The starting design is a 90-residue minibinder directed at a BPL/LPL catalytic domain-containing protein from a Verrucomicrobiota bacterium. All structures and binding outcomes described here are computational predictions, and none has been measured experimentally.

Target sequence: MAADELLLKHSAAFGQAMLRFYLWDQPSASFGYFQRYTEVVSLTGLRPLIRRPTGGGLVLHDEAEWTYSLTFPPTHPWWQLKAEESYRCVHEWVRHAFEGCGVAVELCPETRAAGPGQCFVGAEKCDLLFNGQKIAGAAQRRNRNGLLIQGSVQAKATGVERGAWETAMLAEREWSEWQPGGSFIAEADALAKRLV

Starting binder sequence: MRLTIGIKFKKEGDKYRIDYWYKIGDEELKVFSFKGLGPLDAQLVVYDVLDVIYDFLQENPDVDDDVFDELKEIYNELKRINNILEDARR

This is the structural model for those sequences.
């Protein structure tokens, strides 16, 4: 999460979109910056609990969950979109990646509540559904420096392999690998220690 | 630790005025006033205010419930203002 905060902070200077696929060292959880810690601490035993720089709700990060993040500079067309429009755009991208893997998923047409005892089963408009069940959601933060989108994908039911999906996310796009410098890594480590 | 923060938002003709202020703990009160803003420039000020709240919560993950509740009310007002400004950009 700390790296995403720094990528947002420096996004204007980078001048291009950045995509990260996360690998979690251990099962963990993250929660939105405006969720109350005392409420979240009782909902899961997973540790660490990490406050995200984006909004939204509690997300459990286990081996079945795929986490990604995108940052866009203010010069990117997505920065100027309304929040609902950029949300739709990112989930159209994720949906297209699943199509590239041979799996049809759909945008949720409207917000719906979770059933009793199923607090992570509900869906927001433009979340992704597979066989009627939510498999992807995202949270956003926009400021002077850019737009950050943090996404979560629960694709076990689809049978799609993570590597195939990651390859499909990059298909038909120009991209290059970026390696963080030593000062960026040091700043990210300092931020991560404060969040834990 | 406490954050006291407020915002005043007003449409003046075709432009916007935003005043905001905040105080962190015993630090000096900071006050900012902007007038003659177009919708995009006004949104940027709203983002600045949201960043103050975000930075405070990052530095203070275990704030008292009354502090958190006050900030949530300001956050909801900022969301409302942002929606107005997004609509005005069309």
């Amino acid at each position: 999460m700390a790296a995403d905060e720094l990528l947002l902070k420096h996004s204007a200077a980078f001048g291009q979109a950045m995509l990260r696929f996360y690998l979690w060292d251990q099962p963990s959880a993250s929660f939105g910056y405006f969720q109350r810690y005392t409420e979240v601490v009782s909902l899961t035993g997973l540790r660490p609990l990490i406050r995200r720089p984006t909004g939204g709700g509690l997300v459990l990060h286990d081996e079945a969950e795929w986490t990604y993040s995108l940052t866009f500079p203010p010069t990117h067309p997505w920065w100027q979109l309304k929040a609902e429009e950029s949300y739709r755009c990112v989930h159209e991208w994720v949906r297209h990646a699943f199509e590239g893997c041979g799996v049809a998923v759909e945008l949720c047409p409207e917000t719906r509540a979770a059933g009793p005892g199923q607090c992570f089963v509900g869906a927001e408009k433009c979340d992704l559904l597979f066989n009627g069940q939510k498999i992807a959601g995202a949270a956003q933060r926009r400021n002077r420096n850019g737009l950050l989108i943090q996404g979560s994908v629960q694709a076990k039911a689809t049978g799609v392999e993570r590597g195939a999906w990651e390859t499909a996310m990059l298909a038909e796009r120009e991209w290059s690998e970026w390696q963080p410098g030593g000062s960026f890594i040091a700043e990210a480590d300092a931020l991560a220690k404060r969040l834990v | 630790m406490r954050l006291t923060i407020g915002i005043k938002f007003k449409k003046e003709g075709d432009k916007y005025r935003i005043d905001y202020w905040y105080k962190i703990g015993d630090e000096e009160l900071k006050v900012f006033s902007f007038k003659g803003l177009g919708p995009l420039d006004a949104q940027l000020v709203v983002y600045d205010v949201l960043d103050v709240i975000y930075d405070f919560l990052q530095e203070n993950p275990d704030v008292d419930d009354d502090v958190f509740d006050e900030l949530k009310e300001i956050y909801n007002e900022l969301k409302r203002i942002n929606n107005i400004l997004e609509d005005a950009r069309r």

The binder meets the target with two helices. The first runs from the target's Trp79, across the stretch from Arg141 to Arg144, to Glu5 and Arg194. The second lies along the target loop from Tyr33 to Arg36 and ends beside Lys82. Each trial edits the incumbent, the best design up to that point.

## Trial 1: Position 75

Tyr75His, in the second helix, is computed to be favorable and gives the new incumbent. Histidine keeps the tyrosine's contacts with the target's Tyr33 and Phe34 and adds a hydrogen bond to Tyr33. The smaller polar ring may let the binder settle more closely, since its Leu57 and Pro61 backbone now reach the target's Arg51, and its Asp62 reaches Tyr37.

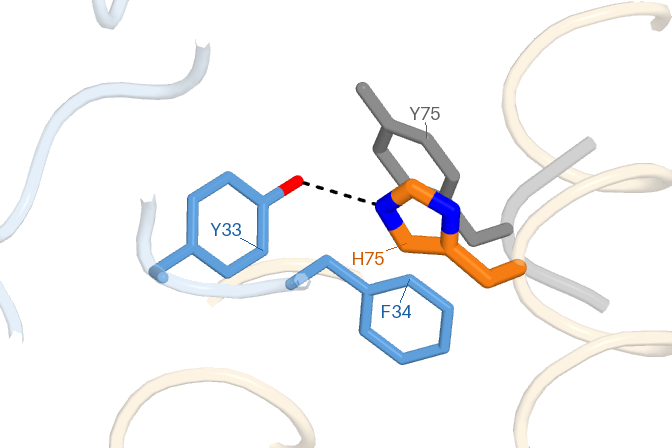
Tyr75His beside Tyr33 and Phe34, with the old side chain gray, the new one orange and the target's residues blue. In every panel, a dashed line is a polar contact in that particular model; the discussion ignores those that don't recur across predictions.

## Trial 2: Position 59

Glu59Asp, at the end of the first helix, leaves predicted binding unchanged. The shorter acid makes less side-chain contact with the target's Arg194 but retains the salt bridge. The incumbent stays.

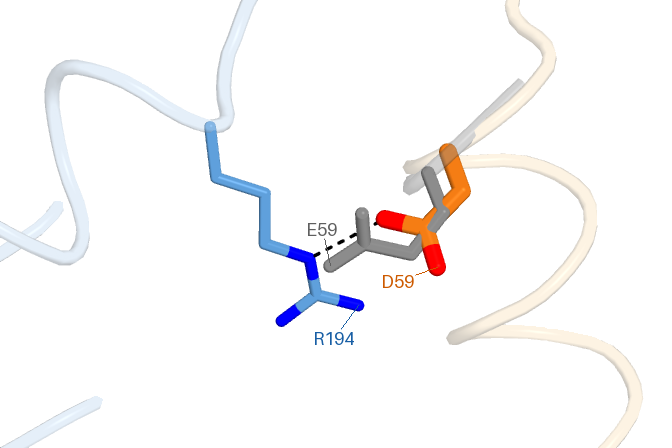
Glu59Asp with the target's Arg194.

## Trial 3: Position 54

Tyr54Ile, in the first helix, is computed to be neutral and is not kept. Isoleucine gives up the hydrogen bond to the target's Glu5 but still touches Tyr33, Pro53 and Arg141. The binder's Asp55 gains a salt bridge to Arg141, while its Ile53 and Leu71 leave Phe34, so gains and losses may cancel.

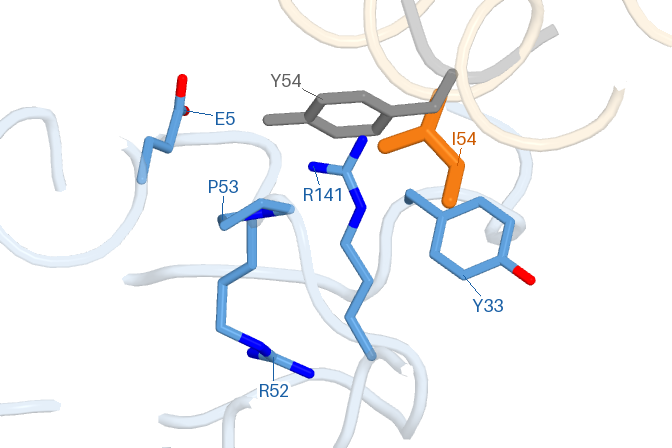
Tyr54Ile among the target's Glu5, Tyr33, Pro53 and Arg141.

## Trial 4: Positions 44, 47 and 54

With Leu44Ile/Tyr47Trp/Tyr54Ile, all in the first helix, predicted binding is unchanged and the incumbent stands. Ile44 keeps the leucine's partners, and the larger Trp47 adds the target's Trp79 to its contacts with Arg142 and Asn143. Against this, Ile54 misses Glu5 and Pro53, and the binder's Leu57 and Pro61 slip away from Arg51.

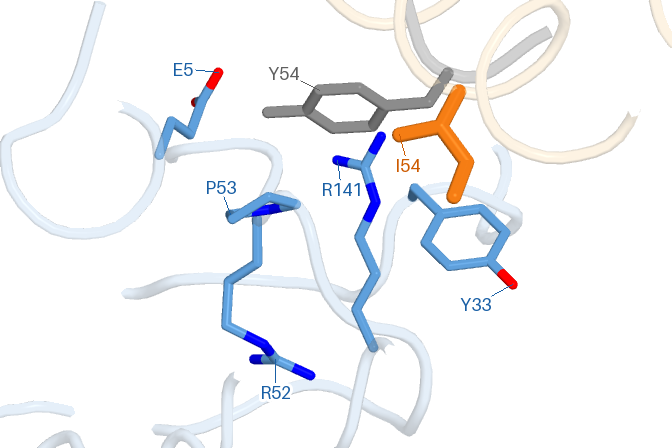
Tyr54Ile with the target's Glu5, Tyr33, Pro53 and Arg141.

## Trial 5: Positions 57, 58, 69 and 71

Leu57Lys/Gln58Asn/Asp69Glu/Leu71Gln, spanning both helices, is computed to be strongly unfavorable and is dropped. Lys57 and Gln71 both lose the contact their leucines made with the target's Phe34, and the lysine brings a positive charge close to Arg51. The shorter Asn58 forms neither of the glutamine's hydrogen bonds, to Glu5 and the Arg51 backbone. Glu69 preserves the salt bridge to Arg36. Lost hydrophobic cover and charge repulsion are plausible causes, though no single edit can be blamed.

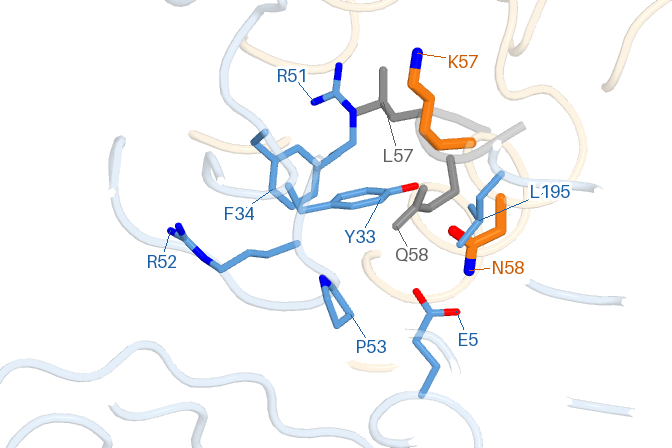
Gln58Asn and Leu57Lys near the target's Glu5, Tyr33, Phe34, Arg51 and Leu195.

## Trial 6: Position 44

Predicted binding is unchanged by Leu44Ile alone, and the leucine stays. Either side chain rests against the target's Trp79 and Arg144, suggesting that this spot accepts an aliphatic group however it is branched.

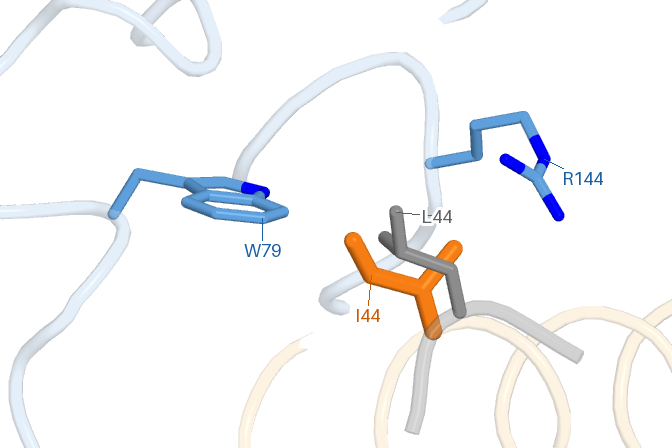
Leu44Ile beside the target's Trp79 and Arg144.

## Trial 7: Position 71

Leu71Lys, in the second helix, reduces predicted binding and is set aside. Lysine still touches the target's Phe34, but the binder's Gln58, Pro61 and Asp62 lose interactions with Glu5, Arg51 and Tyr37, respectively. The local contact does not explain the result; a charge in place of leucine may disturb how the helices sit together.

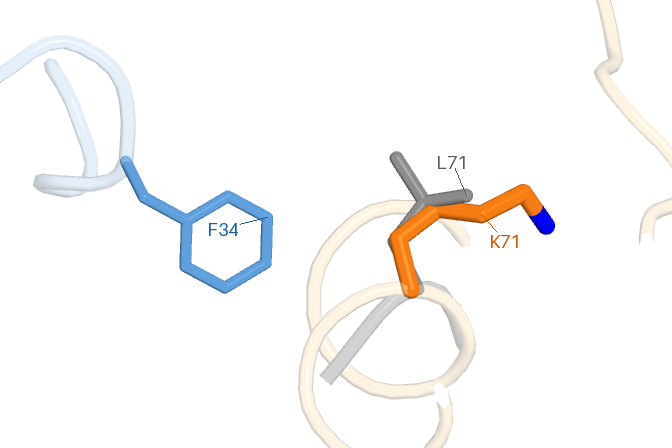
Leu71Lys beside the target's Phe34.

## Trial 8: Positions 12, 54, 68 and 73

Glu12Asp/Tyr54Glu/Phe68Arg/Glu73Arg is computed to be unfavorable, so the incumbent remains. Binder positions 12 and 73 make no stable contact with the target before or after. Glu54 forms a salt bridge with the target's Arg141 and a hydrogen bond with Tyr33, but leaves Glu5 and Pro53. Arg68 abandons the phenylalanine's contacts with Phe34 and Gln35 and sits near the like-charged Arg36. The new polar bonds apparently fail to repay these losses.

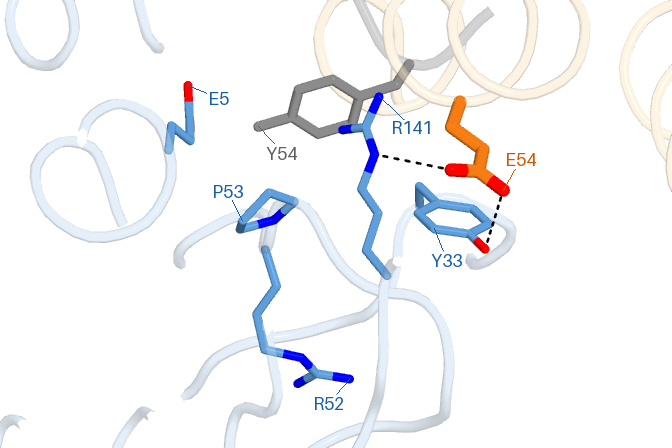
Tyr54Glu among the target's Glu5, Tyr33, Pro53 and Arg141.

## Trial 9: Positions 48, 58 and 90

Asp48Val/Gln58Ala/Arg90Tyr sharply reduces predicted binding and is discarded. Val48 touches the target's Arg144 but cannot replace the aspartate's salt bridge. Ala58 loses the hydrogen bonds to Glu5 and Arg51 and only grazes Leu195. At the binder's C-terminus, Tyr90 removes a like-charge pairing with Lys82, which should be harmless, so the other two edits are the likelier causes.

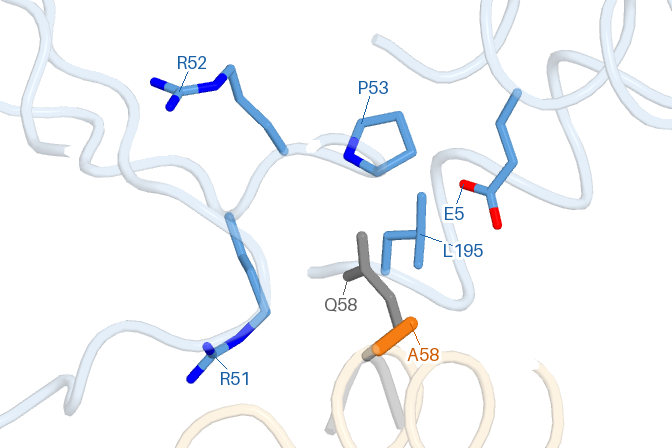
Gln58Ala with the target's Glu5, Arg51 and Leu195.

## Trial 10: Positions 47, 54, 58 and 64

Tyr47Trp/Tyr54Ile/Gln58Leu/Asp64Pro improves predicted binding, and all four edits pass into the new incumbent. Trp47 again reaches the target's Trp79, and Ile54 lies against Tyr33, Pro53 and Arg141. Leu58 trades the glutamine's hydrogen bonds for a seat along Arg51, Arg52 and Pro53. Pro64 has no stable target contact but could stiffen the loop between the helices. Since Trp47 and Ile54 brought no gain in trial 4, the benefit may come from Leu58, Pro64 or the combination.

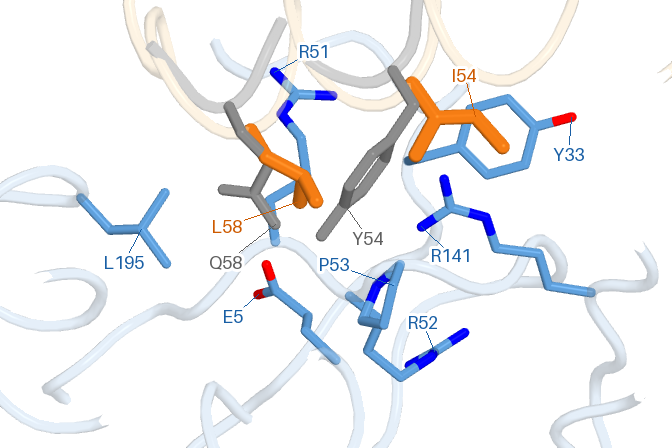
Gln58Leu and Tyr54Ile with the target's Glu5, Tyr33, Arg51, Arg52, Pro53 and Arg141.

## Trial 11: Position 59

On this incumbent, Glu59Asp is again computed to be neutral and is not adopted. Glutamate here only brushes the target's Arg194 and Leu195, whereas aspartate forms a salt bridge with Arg194. That peripheral pairing appears to add little.

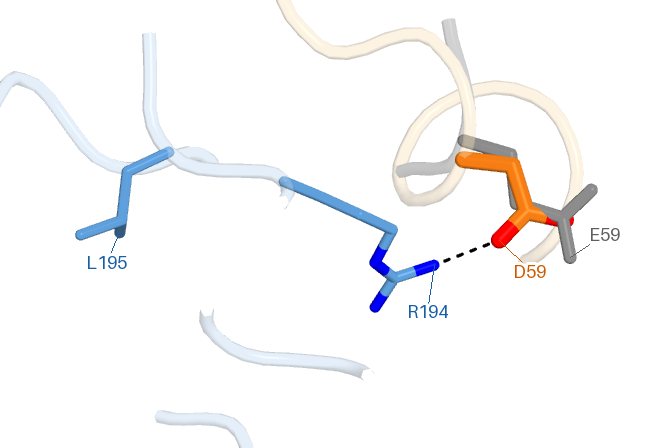
Glu59Asp near the target's Arg194 and Leu195.

## Trial 12: Positions 59, 65, 68 and 86

Predicted binding is greatly reduced by Glu59Asp/Asp65Glu/Phe68Arg/Glu86Phe, and the incumbent is retained. The variant cannot be placed reliably on the target, so its contacts are unknown. In the incumbent, Asp65 bonds with the target's Arg36 and Thr38, Phe68 covers Phe34 to Arg36, and Glu86 touches Lys82. Glu59Asp was neutral alone, which points toward the second-helix edits without distinguishing among them.

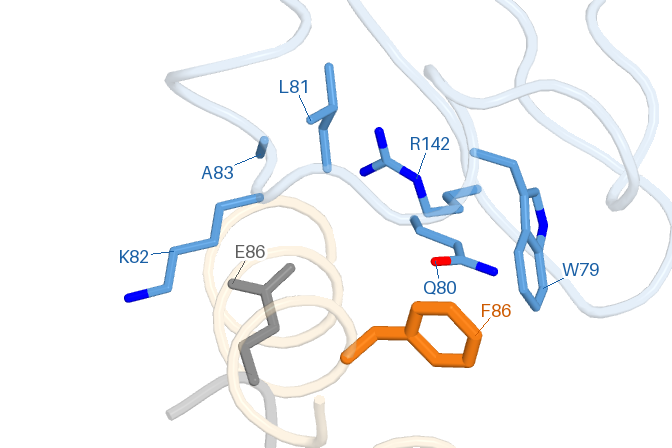
Glu86Phe near the target's Trp79, Gln80, Lys82 and Arg142, with the variant superposed on the incumbent's pose.

## Trial 13: Positions 59, 72 and 86

Glu59Asp/Lys72Ile/Glu86Asp is computed to be favorable, and all three edits are carried forward. Ile72 keeps the lysine's contact with the target's Phe34 while removing a positive charge near Arg36. Asp86 touches Lys82 as glutamate did, and Asp59 has no stable partner. Relief of repulsion, with a nonpolar side chain against the ring, is a reasonable explanation, although Lys72Ile is not tested alone.

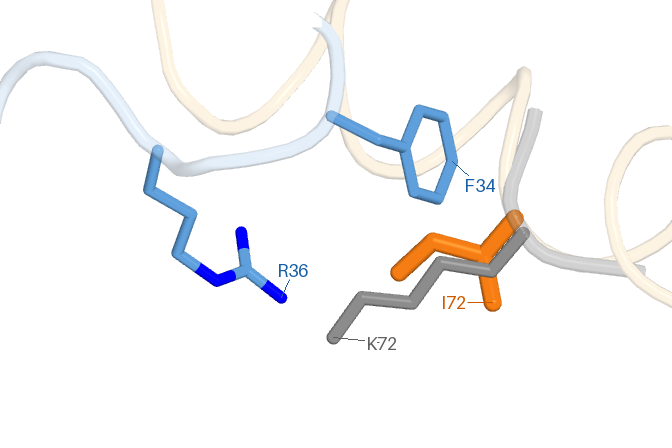
Lys72Ile beside the target's Phe34 and Arg36.

## Trial 14: Position 62

Asp62Ile, in the loop between the helices, leaves predicted binding unchanged and is not kept. Both residues lean on the target's Tyr37, so this contact seems indifferent to charge.

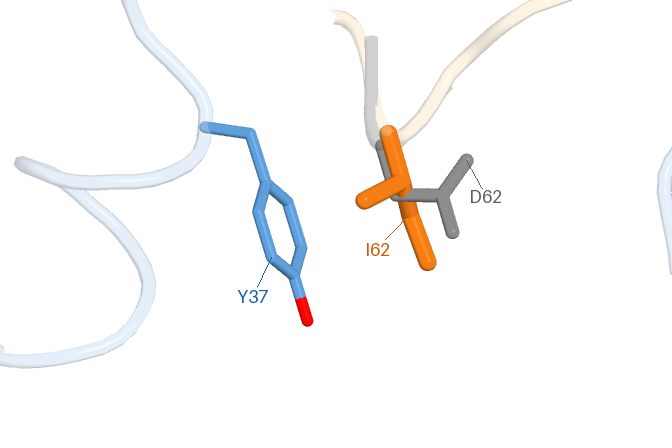
Asp62Ile beside the target's Tyr37.

## Trial 15: Positions 58, 68 and 75

Leu58Arg/Phe68Arg/His75Tyr is computed to be highly unfavorable, leaving the incumbent in place. Arg58 gains a salt bridge to the target's Glu5 but moves off the Arg51 to Pro53 segment and approaches the like-charged Arg194. Arg68 bonds to the Phe34 backbone, yet loses the aromatic contact and again crowds Arg36. Tyr75 loses the hydrogen bond to Tyr33, undoing trial 1. Each edit could contribute to the drop.

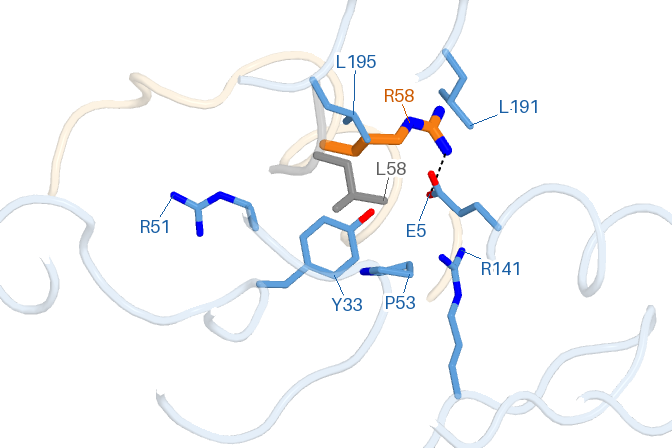
Leu58Arg among the target's Glu5, Arg51, Pro53, Leu191 and Leu195.

## Trial 16: Position 58

With Leu58Glu, predicted binding is unchanged, and leucine is retained. Glutamate stays against the target's Arg52 and Pro53 despite the like-charged Glu5 nearby. Reaching this segment may matter more than hydrophobicity: asparagine, alanine and arginine all missed it, though each came with other edits.

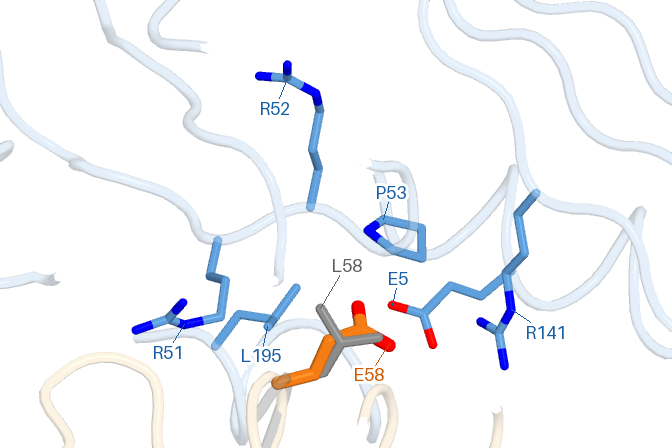
Leu58Glu with the target's Glu5, Arg51, Arg52 and Pro53.

## The final design and what the target favors

The best design overall is the incumbent from trial 13, carrying Tyr47Trp/Tyr54Ile/Gln58Leu/Glu59Asp/Asp64Pro/Lys72Ile/Tyr75His/Glu86Asp. Its predicted binding is greatly improved over the start, and its interface is modelled with confidence.

Final binder sequence: MRLTIGIKFKKEGDKYRIDYWYKIGDEELKVFSFKGLGPLDAQLVVWDVLDVIIDFLLDNPDVPDDVFDELIEIHNELKRINNILDDARR

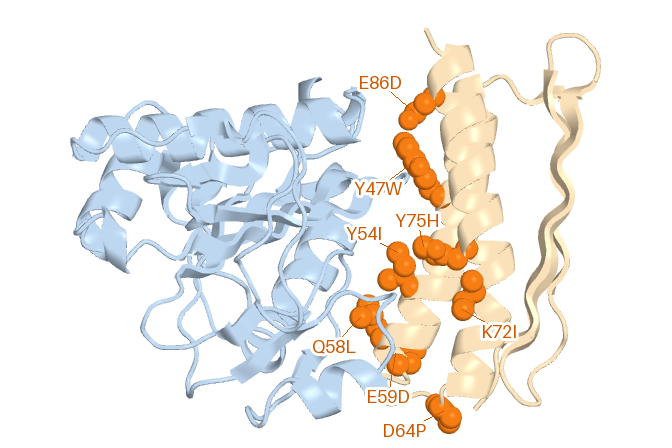
The whole final complex, with the target pale blue, the binder pale orange and the side chains that differ from the start as orange spheres.

The predictions favor a largely nonpolar surface around the target's Tyr33 and Phe34, supplied by the binder's Leu50, Ile54, Leu57, Phe68, Leu71 and Ile72. At binder position 75 they prefer histidine, which can hydrogen-bond to Tyr33, over tyrosine. Position 58 appears to need a side chain that reaches the target's Arg51 to Pro53 segment, as leucine, glutamine and glutamate can. Leu40, an aliphatic residue at 44 and an aromatic one at 47 cover the patch around the target's Trp79.

Around these contacts, the favored design meets a basic surface with acids: Asp48 pairs with the target's Arg144, Asp51 and Asp55 with Arg141, Asp65 and Asp69 with Arg36, and Asp87 with Lys82. Binder positions 59 and 62 tolerate the substitutions tried. The predictions argue against lysine at 71 and, on the evidence of combined edits only, against positive charge at 57, 58, 68 or 72, short side chains at 58, and loss of the acid at 48.